Stepwise Sequence Changes in a Nanobody Against Escherichia coli Deoxyguanosinetriphosphate Triphosphohydrolase

The target was deoxyguanosinetriphosphate triphosphohydrolase from Escherichia coli, an enzyme that splits dGTP into deoxyguanosine and triphosphate. The sequence used may be a single domain of it.

Target sequence: MFSHPDVEQLELQGYRVISGLLEIYRPLLSLSLSDFTELVEKERVKRFPIESRLFHKLSTRHRLAYVEAVSKLPSDSPEFPLWEYYYRCRLLQDYISGMTDLYAWDEYRRLMAVEQ

The starting binder was a nanobody of 125 residues, numbered here sequentially along the chain and not by an antibody scheme.

Starting design: DVQLVESGGGSVQAGGSLRLSCAASGKNLRNRTFGWFRQAPGKEREGVAAGRAIDGSTYYADSVKGRFTVSLDNAENTVYLQMNSLKPEDTALYYCAAGSILRRPNLRPEDYDYWGQGTQVTVSS

Structure prediction before any mutation:
């Protein structure tokens, strides 16, 4: 079991990784609804090369969750763009959180392997 | 842009079967909601069946449930409509359509952006 200072160090590292990843992925949030929809449908859009590369890093599971959530919304609702953006943010947050967990797990494994 | 071409229509006796095909060019239908619509003479276009490959969801008109099946062949980029136990009431011009991946399968024509020219199905008694 980690001591109190070890837990605080991991928490600080987690905050830095999450903050940095959100900045890297911010271009996906800057796309309009129509441009992001095009990216989801085509998976690669020549005029958005950075966003396409970032989109490819998102797992199929996270992308499907986003599509399912948005497809439950009434398409003619004036609030549709607001809710789409909310689910787009959740897509990135959920993906980044999962990647952070794997990174932290890898660090833990390396520490445990020192005894071998 | 998506280009849709239907085929497989024809004449059949009541109780028979037909399989309609809808080949797409330009874009993968696996990332679209696709649908089949029909229009009989003097009637409005009505939805028949719709599907979406990413989650396998489908939606059928009550009049065709249990008789018609919509499916997608990803490798051929082709949507099929398998029509069994055909009735004279099924006689119509059948259209293939494609819409946004962000819409669940539905039978509202206004939700579909791309349309084929149609293929005729005639069911005689």
């Amino acid at each position: 079991m980690f001591s109190h200072p070890d837990v605080e160090q991991l928490e600080l590292q987690g905050y830095r990784v999450i903050s940095g990843l959100l900045e890297i992925y911010r271009p996906l949030l800057s796309l309009s609804l129509s441009d992001f929809t095009e990216l989801v449908e085509k998976e690669r859009v020549k005029r958005f090369p950075i966003e396409s590369r970032l989109f490819h890093k998102l797992s199929t599971r996270h992308r499907l969750a986003y599509v399912e959530a948005v497809s439950k919304l009434p398409s003619d609702s004036p609030e549709f763009p607001l809710w789409e953006y909310y689910y787009r943010c959740r897509l990135l947050q959920d993906y980044i959180s999962g990647m952070t967990d794997l990174y932290a797990w890898d660090e833990y494994r390396r520490l445990m392997a020192v005894e071998q | 842009d998506v280009q849709l071409v239907e085929s497989g229509g024809g004449s059949v006796q009541a109780g028979g079967s037909l399989r309609l095909s809808c080949a797409a060019s330009g874009k993968n239908l696996r990332n679209r909601t696709f649908g089949w619509f029909r229009q009989a003479p003097g009637k409005e276009r009505e939805g028949v069946a719709a599907g979406r490959a990413i989650d396998g969801s489908t939606y059928y008109a009550d009049s065709v449930k249990g008789r018609f099946t919509v499916s997608l062949d990803n490798a051929e980029n082709t949507v099929y409509l398998q029509m069994n136990s055909l009735k004279p009431e099924d006689t119509a011009l059948y259209y293939c359509a494609a819409g946004s991946i962000l819409r669940r399968p539905n039978l509202r024509p206004e939700d579909y952006d791309y349309w084929g020219q149609g293929t005729q199905v005639t069911v005689s008694s």

Both the structures and the effects ascribed to each change were computed, not measured. In the starting model, all three binder loops met a largely helical surface of the target. In the first loop (CDR1), Arg30 and Arg32 formed salt bridges with target Glu43 and Glu41, Asn31 hydrogen-bonded to both of these residues, and Lys27 lay against target Lys42, a like charge. In the second (CDR2), Arg52 hydrogen-bonded to target Ser71, Ile54 packed on Leu64 and Val67, and Asp55 sat near the like-charged Glu68. In the third (CDR3), Ser100 and Ile101 bonded to Glu41, Leu102 filled a greasy patch of Thr37, Val67 and Val70, and Arg103 and Arg104 reached the stretch from Ser71 to Ser75.

The first step combined Arg30Asn, Asp55Thr and Arg104Lys, which together were predicted to make the nanobody bind the target worse than the starting design, the best design so far. Arg30 had paired with target Glu43, Asp55 had lain near Glu68, and Arg104 had packed on Ser71 close to Lys72. The changed binder could not be placed reliably, so its new contacts are unknown. Loss of the positive charge facing Glu43 may have contributed, but the three effects cannot be separated. The starting design was kept.

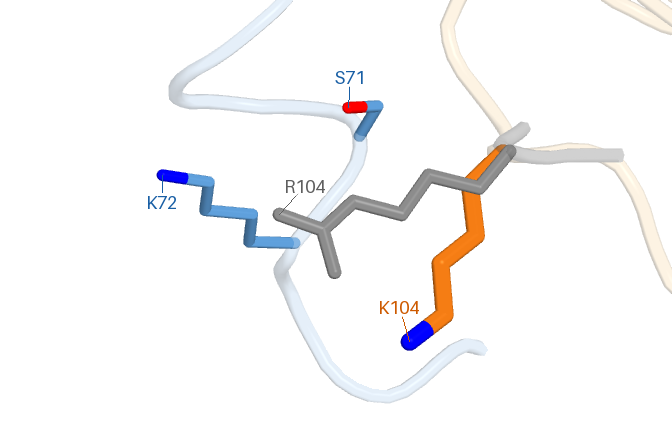
Close-up of Arg104Lys, with the old side chain in gray, the new one in orange and target residues Ser71 and Lys72 in blue. Each close-up shows one of several predicted models, with close polar atoms joined by dashes; the discussion ignores those that don't recur across predictions.

The second step made one change, Arg52Phe. With it in place, binding to the target was predicted to be far weaker than for the best design so far. Arg52, in CDR2, had hydrogen-bonded to target Ser71. No trustworthy arrangement emerged for the variant, but a phenylalanine side chain cannot form such a bond, which probably mattered. The change was dropped.

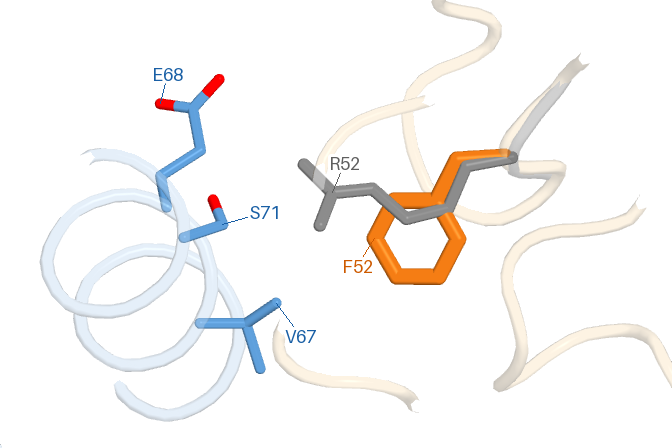
Close-up of Arg52Phe, the variant laid onto the earlier design's pose, with target residues Val67, Glu68 and Ser71.

The third step joined Asp55His, Ser100Tyr and Arg104Gln. With these adopted, the target was expected to be held much more weakly. Before the step, Asp55 lay near target Glu68, Ser100 hydrogen-bonded to Glu41, and Arg104 packed on Ser71. The model gave no dependable view of the replacements. The bulk of tyrosine in place of the small Ser100 may have been hard to fit, though nothing isolated it. The starting design still stood.

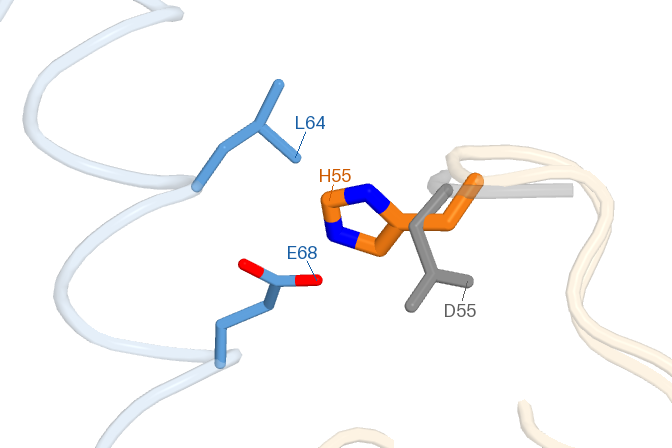
Close-up of Asp55His, the variant laid onto the earlier design's pose, with target residues Leu64 and Glu68.

The fourth step brought together Asn31Phe, Arg52Gly and Leu102Phe, predicted to make the nanobody bind the target far worse. Asn31 had hydrogen-bonded to Glu41 and Glu43, Arg52 to Ser71, and Leu102 had packed on Thr37, Val67 and Val70. The variant's position was too uncertain to read. Phenylalanine and glycine side chains cannot replace the lost hydrogen bonds, a likely part of the cost. None of the three was carried forward.

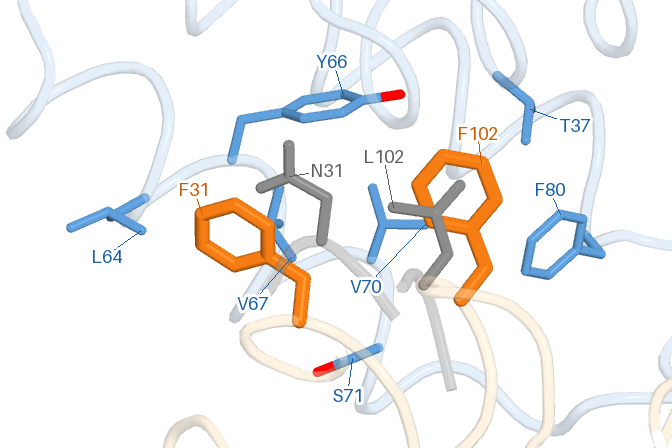
Close-up of Leu102Phe and Asn31Phe, with target residues including Thr37, Leu64, Tyr66, Val67, Val70, Ser71 and Phe80.

The fifth step returned to position 52 alone, with Arg52Ser. Binding was again modelled as far weaker than for the best design so far. Serine is polar, like arginine, but much shorter and uncharged, so it may not have reached target Ser71 as Arg52 had. That remains an inference, since the modelled placement was unreliable. The starting arginine was retained.

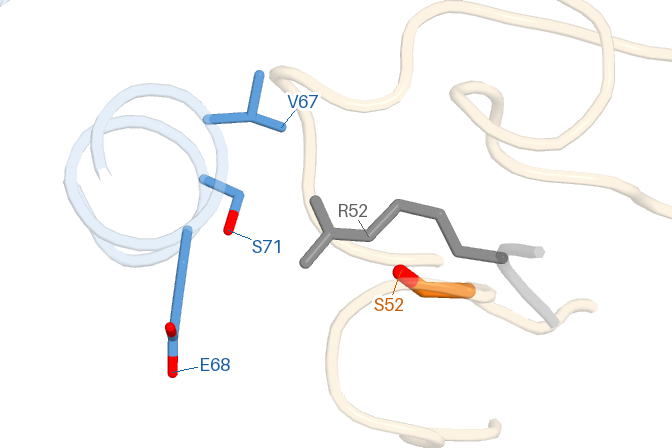
Close-up of Arg52Ser, with target residues Val67, Glu68 and Ser71.

The sixth step combined Arg52Asn, Arg103Tyr and Arg104Lys, and the target was predicted to be held much more weakly as a result. Arg52 had bonded to Ser71, Arg103 had hydrogen-bonded to the backbone of Leu73 and packed on Ser75, and Arg104 had packed on Ser71. Where the new side chains would lie could not be told with confidence. Asparagine, too, is shorter than arginine and uncharged, which may have contributed. The best design so far was unchanged.

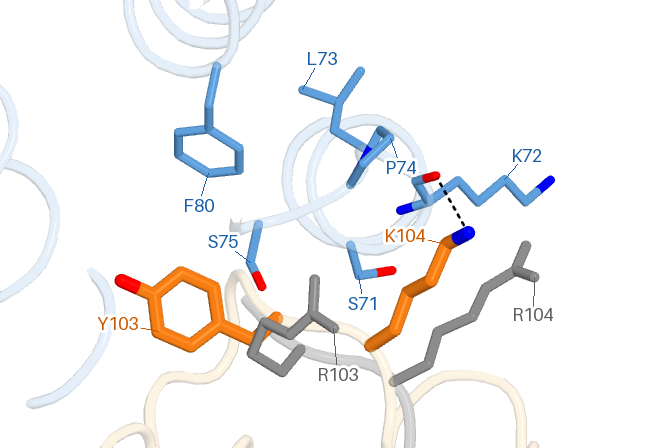
Close-up of Arg103Tyr and Arg104Lys, with target residues Ser71, Lys72, Leu73, Pro74, Ser75 and Phe80.

The seventh step made the single change Arg103His, predicted to make the nanobody bind the target better. Arg103 had bonded to the backbone of target Leu73 and packed on Ser75. His103 gave up that bond but packed on Ser75 and Phe80, while binder Leu102 gained contact with Tyr66 and Asp111 a hydrogen bond to Ser75. The aromatic ring of histidine probably suited Phe80. This variant became the best design so far.

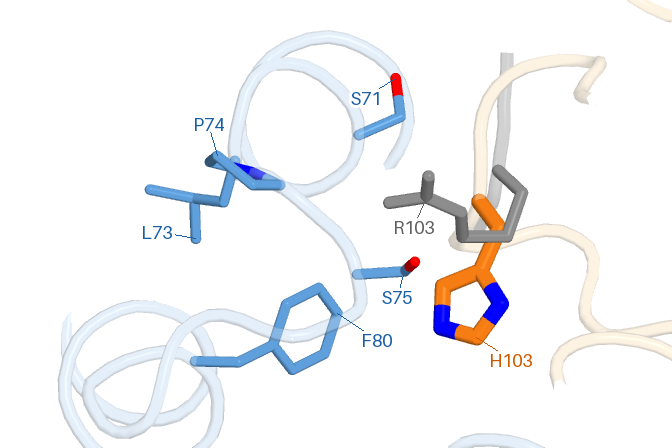
Close-up of Arg103His, with target residues Ser71, Leu73, Pro74, Ser75 and Phe80.

The eighth step added Lys27Glu, Ile54Met and Ser100Asn to the His103 design. With all three in place, binding to the target was predicted to be far stronger. Lys27 had faced target Lys42, a like charge; Glu27 formed a salt bridge with it, although binder Asp1 lost its own. Met54 kept the contacts of Ile54 with Leu64 and Val67, and residue 100 only grazed Thr37 and Glu41 before and after. The reversed charge at position 27 is the clearest candidate for the gain, but it was not tested alone. All three changes were carried forward.

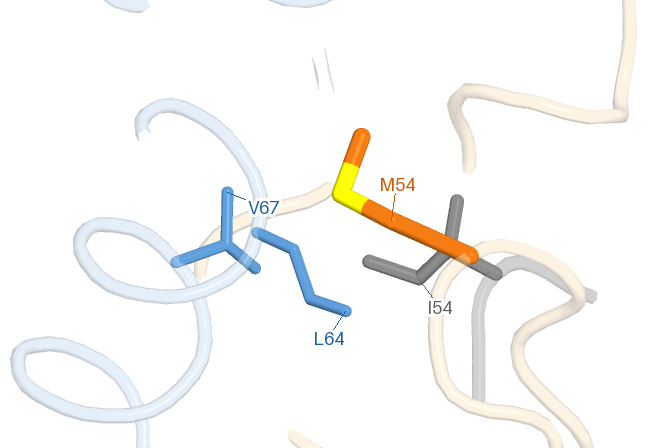
Close-up of Ile54Met, with target residues Leu64 and Val67.

The ninth step introduced Asp55Thr, Arg104Lys and Pro105Leu, with which the target was expected to be held more tightly. Thr55 still packed on Glu68 but without the like charge of Asp55, a plausible benefit. Lys104 touched the stretch from Ser71 to Ser75 only lightly, where Arg104 had packed on Ser71 and Lys72, and residue 105 had no steady contact either way. Several neighboring contacts were also lost, so the contacts do not fully explain the gain. The first two changes had appeared in the first step, but alongside Arg30Asn and in a different background. This trio was kept, giving a new best design so far.

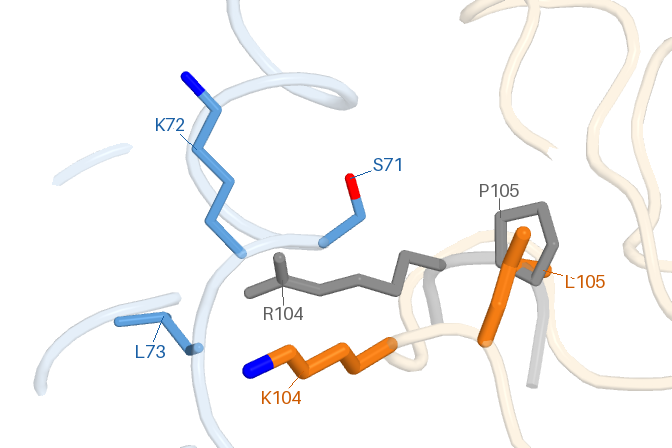
Close-up of Arg104Lys and Pro105Leu, with target residues Ser71, Lys72 and Leu73.

The tenth step combined Thr55Lys, Ile101Tyr and Leu102Tyr, together predicted to make the nanobody bind the target far worse. Lys55 made no steady contact, despite the opposite charge of nearby Glu68. Tyr101 touched more residues than Ile101 had, including a hydrogen bond to Tyr66, and Tyr102 reached Phe80 but lost Tyr66. The whole binder shifted, and Asn31 lost its bond to the backbone of Glu41. Two bulkier side chains may have forced that shift, though the added contacts alone would not have suggested so poor a result. The changes were discarded.

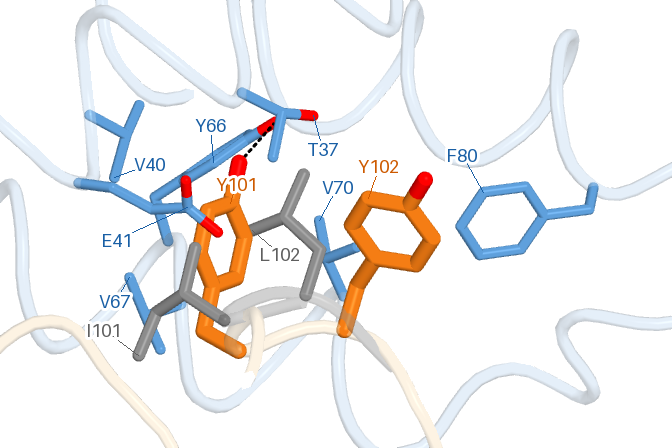
Close-up of Ile101Tyr and Leu102Tyr, with target residues Thr37, Val40, Glu41, Tyr66, Val67, Val70 and Phe80.

The eleventh step joined Asn31Thr, Arg32His and Leu102Phe. With these in place, binding was predicted to be far weaker than for the best design so far. Asn31 had bonded to Glu41 and Glu43, Arg32 had paired with Glu41, and Leu102 had packed on Thr37, Tyr66 and Val70. The new contacts could not be established. Histidine carries less positive charge than arginine near neutral pH, so a weaker hold on Glu41 is one possible reason. The earlier residues stayed.

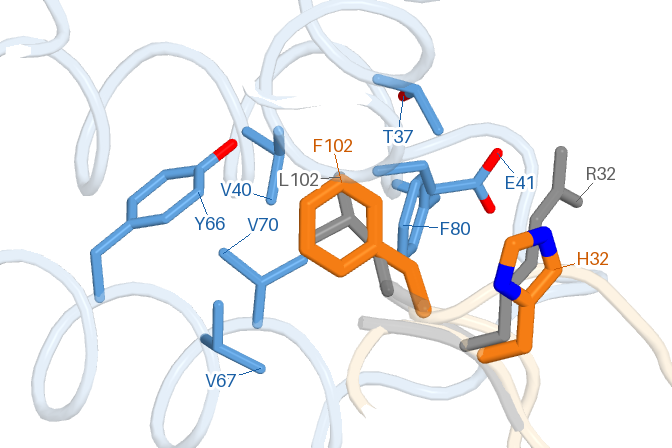
Close-up of Leu102Phe and Arg32His, with target residues Thr37, Val40, Glu41, Tyr66, Val67, Val70 and Phe80.

The twelfth step combined Glu27Asn, Ile101Thr and Leu102Phe, and the target was predicted to be held much more weakly. Glu27 had packed on Lys42, while Ile101 had packed on Val40, Glu41 and Val67 and bonded to Glu41 through its own backbone. The variant had no settled position in the model. Threonine is less greasy than isoleucine and asparagine lacks the charge of glutamate, so either may have cost something. The best design so far remained in place.

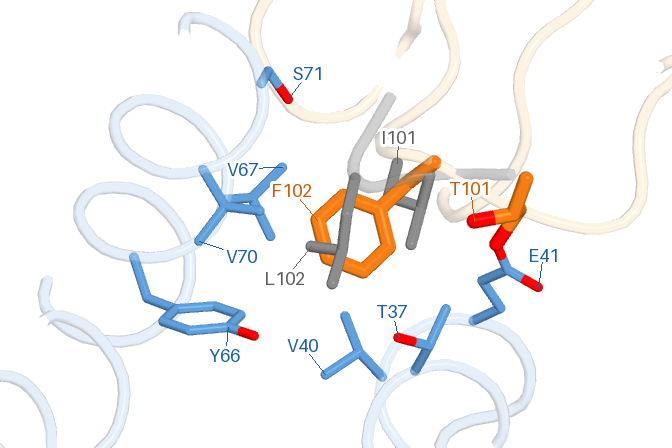
Close-up of Leu102Phe and Ile101Thr, with target residues including Thr37, Val40, Glu41, Tyr66, Val67, Val70 and Ser71.

The thirteenth step brought in Asn31Phe, Thr55Ser and Leu102Phe, predicted to make the nanobody bind the target far worse. Thr55 had packed on Glu68, and the other two residues had held the contacts already described. The model could not settle on a position for the variant. Phenylalanine at 31 cannot supply the hydrogen bonds of asparagine, a probable contributor. None of these changes was adopted.

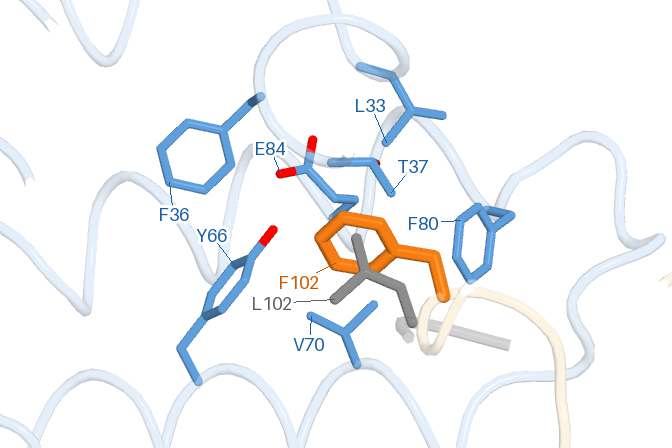
Close-up of Leu102Phe, the variant laid onto the earlier design's pose, with target residues including Leu33, Phe36, Thr37, Tyr66, Val70, Phe80 and Glu84.

The fourteenth step combined Glu27Trp, Arg32Asn and Lys104Leu, with which binding was modelled as far weaker than for the best design so far. Glu27 had packed on Lys42, Arg32 had paired with Glu41, and Lys104 had lightly touched Ser71 to Ser75. None of the three replacements kept a steady contact with the target. All three removed a charged side chain, which may have loosened the hold on this highly charged surface. The previous design was retained.

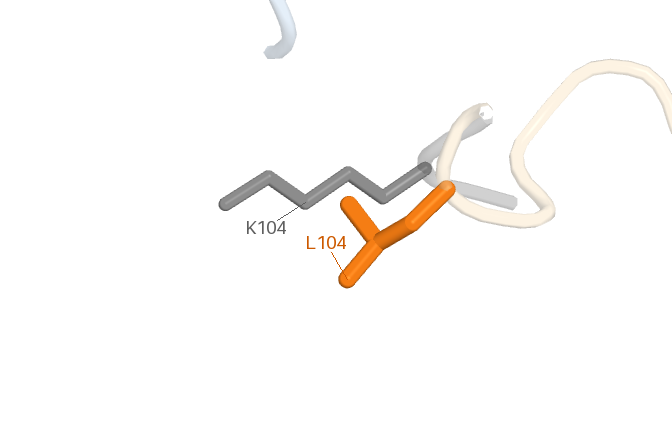
Close-up of Lys104Leu, the old binder laid onto the new pose, with no target residue close enough to be drawn.

The fifteenth step tested Arg32Tyr alone, and the target was predicted to be held more weakly. Arg32 had both packed on Glu41 and formed a salt bridge with it; Tyr32 kept only the packing. Because tyrosine is normally uncharged, loss of the salt bridge is the likely reason. The change was not carried forward.

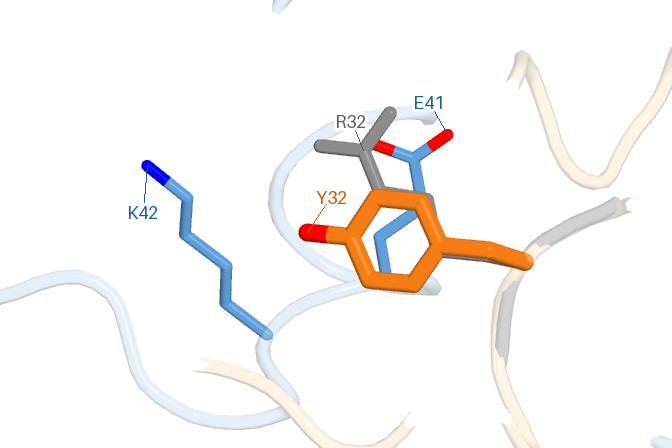
Close-up of Arg32Tyr, with target residues Glu41 and Lys42.

The best design overall was therefore the one reached at the ninth step. It carried Lys27Glu, Ile54Met, Asp55Thr, Ser100Asn, Arg103His, Arg104Lys and Pro105Leu, and was predicted to bind far better than the starting design.

Final design: DVQLVESGGGSVQAGGSLRLSCAASGENLRNRTFGWFRQAPGKEREGVAAGRAMTGSTYYADSVKGRFTVSLDNAENTVYLQMNSLKPEDTALYYCAAGNILHKLNLRPEDYDYWGQGTQVTVSS

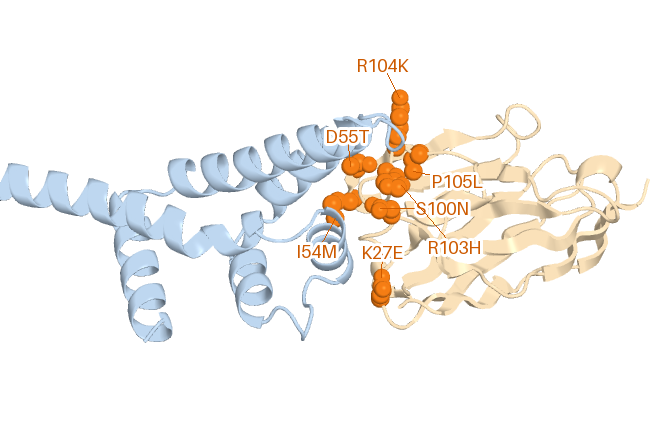
The whole final complex, with the target in pale blue, the binder in pale orange and the side chains that differ from the start as orange spheres.

Taken together, the predictions favored a binder whose charges answered those of the target. Arginine at 32, facing Glu41, was preferred to tyrosine in a direct test, and arginine at 30, facing Glu43, was best left alone, though its replacement was tried only in company. Glutamate at 27 appeared to suit Lys42 better than lysine did. The firmest lesson concerned position 52, where a long, charged arginine reached Ser71: phenylalanine and serine each failed alone in the predictions, and glycine and asparagine fared no better in combinations. Asparagine at 31 was worth keeping for its hydrogen bonds to Glu41 and Glu43.

In CDR3, the predictions favored isoleucine at 101 and leucine at 102 against the greasy patch around Thr37, Val67 and Val70. Aromatic replacements at 102 accompanied a large predicted loss every time, but never alone. Histidine at 103, beside Ser75 and Phe80, was preferred to arginine in a direct test. Threonine at 55 seemed a reasonable way to avoid a like charge near Glu68, whereas the separate merits of Met54, Asn100, Lys104 and Leu105 remained unresolved. What the predictions most advised against was giving up the arginine at 52 or the charge pairing at 32.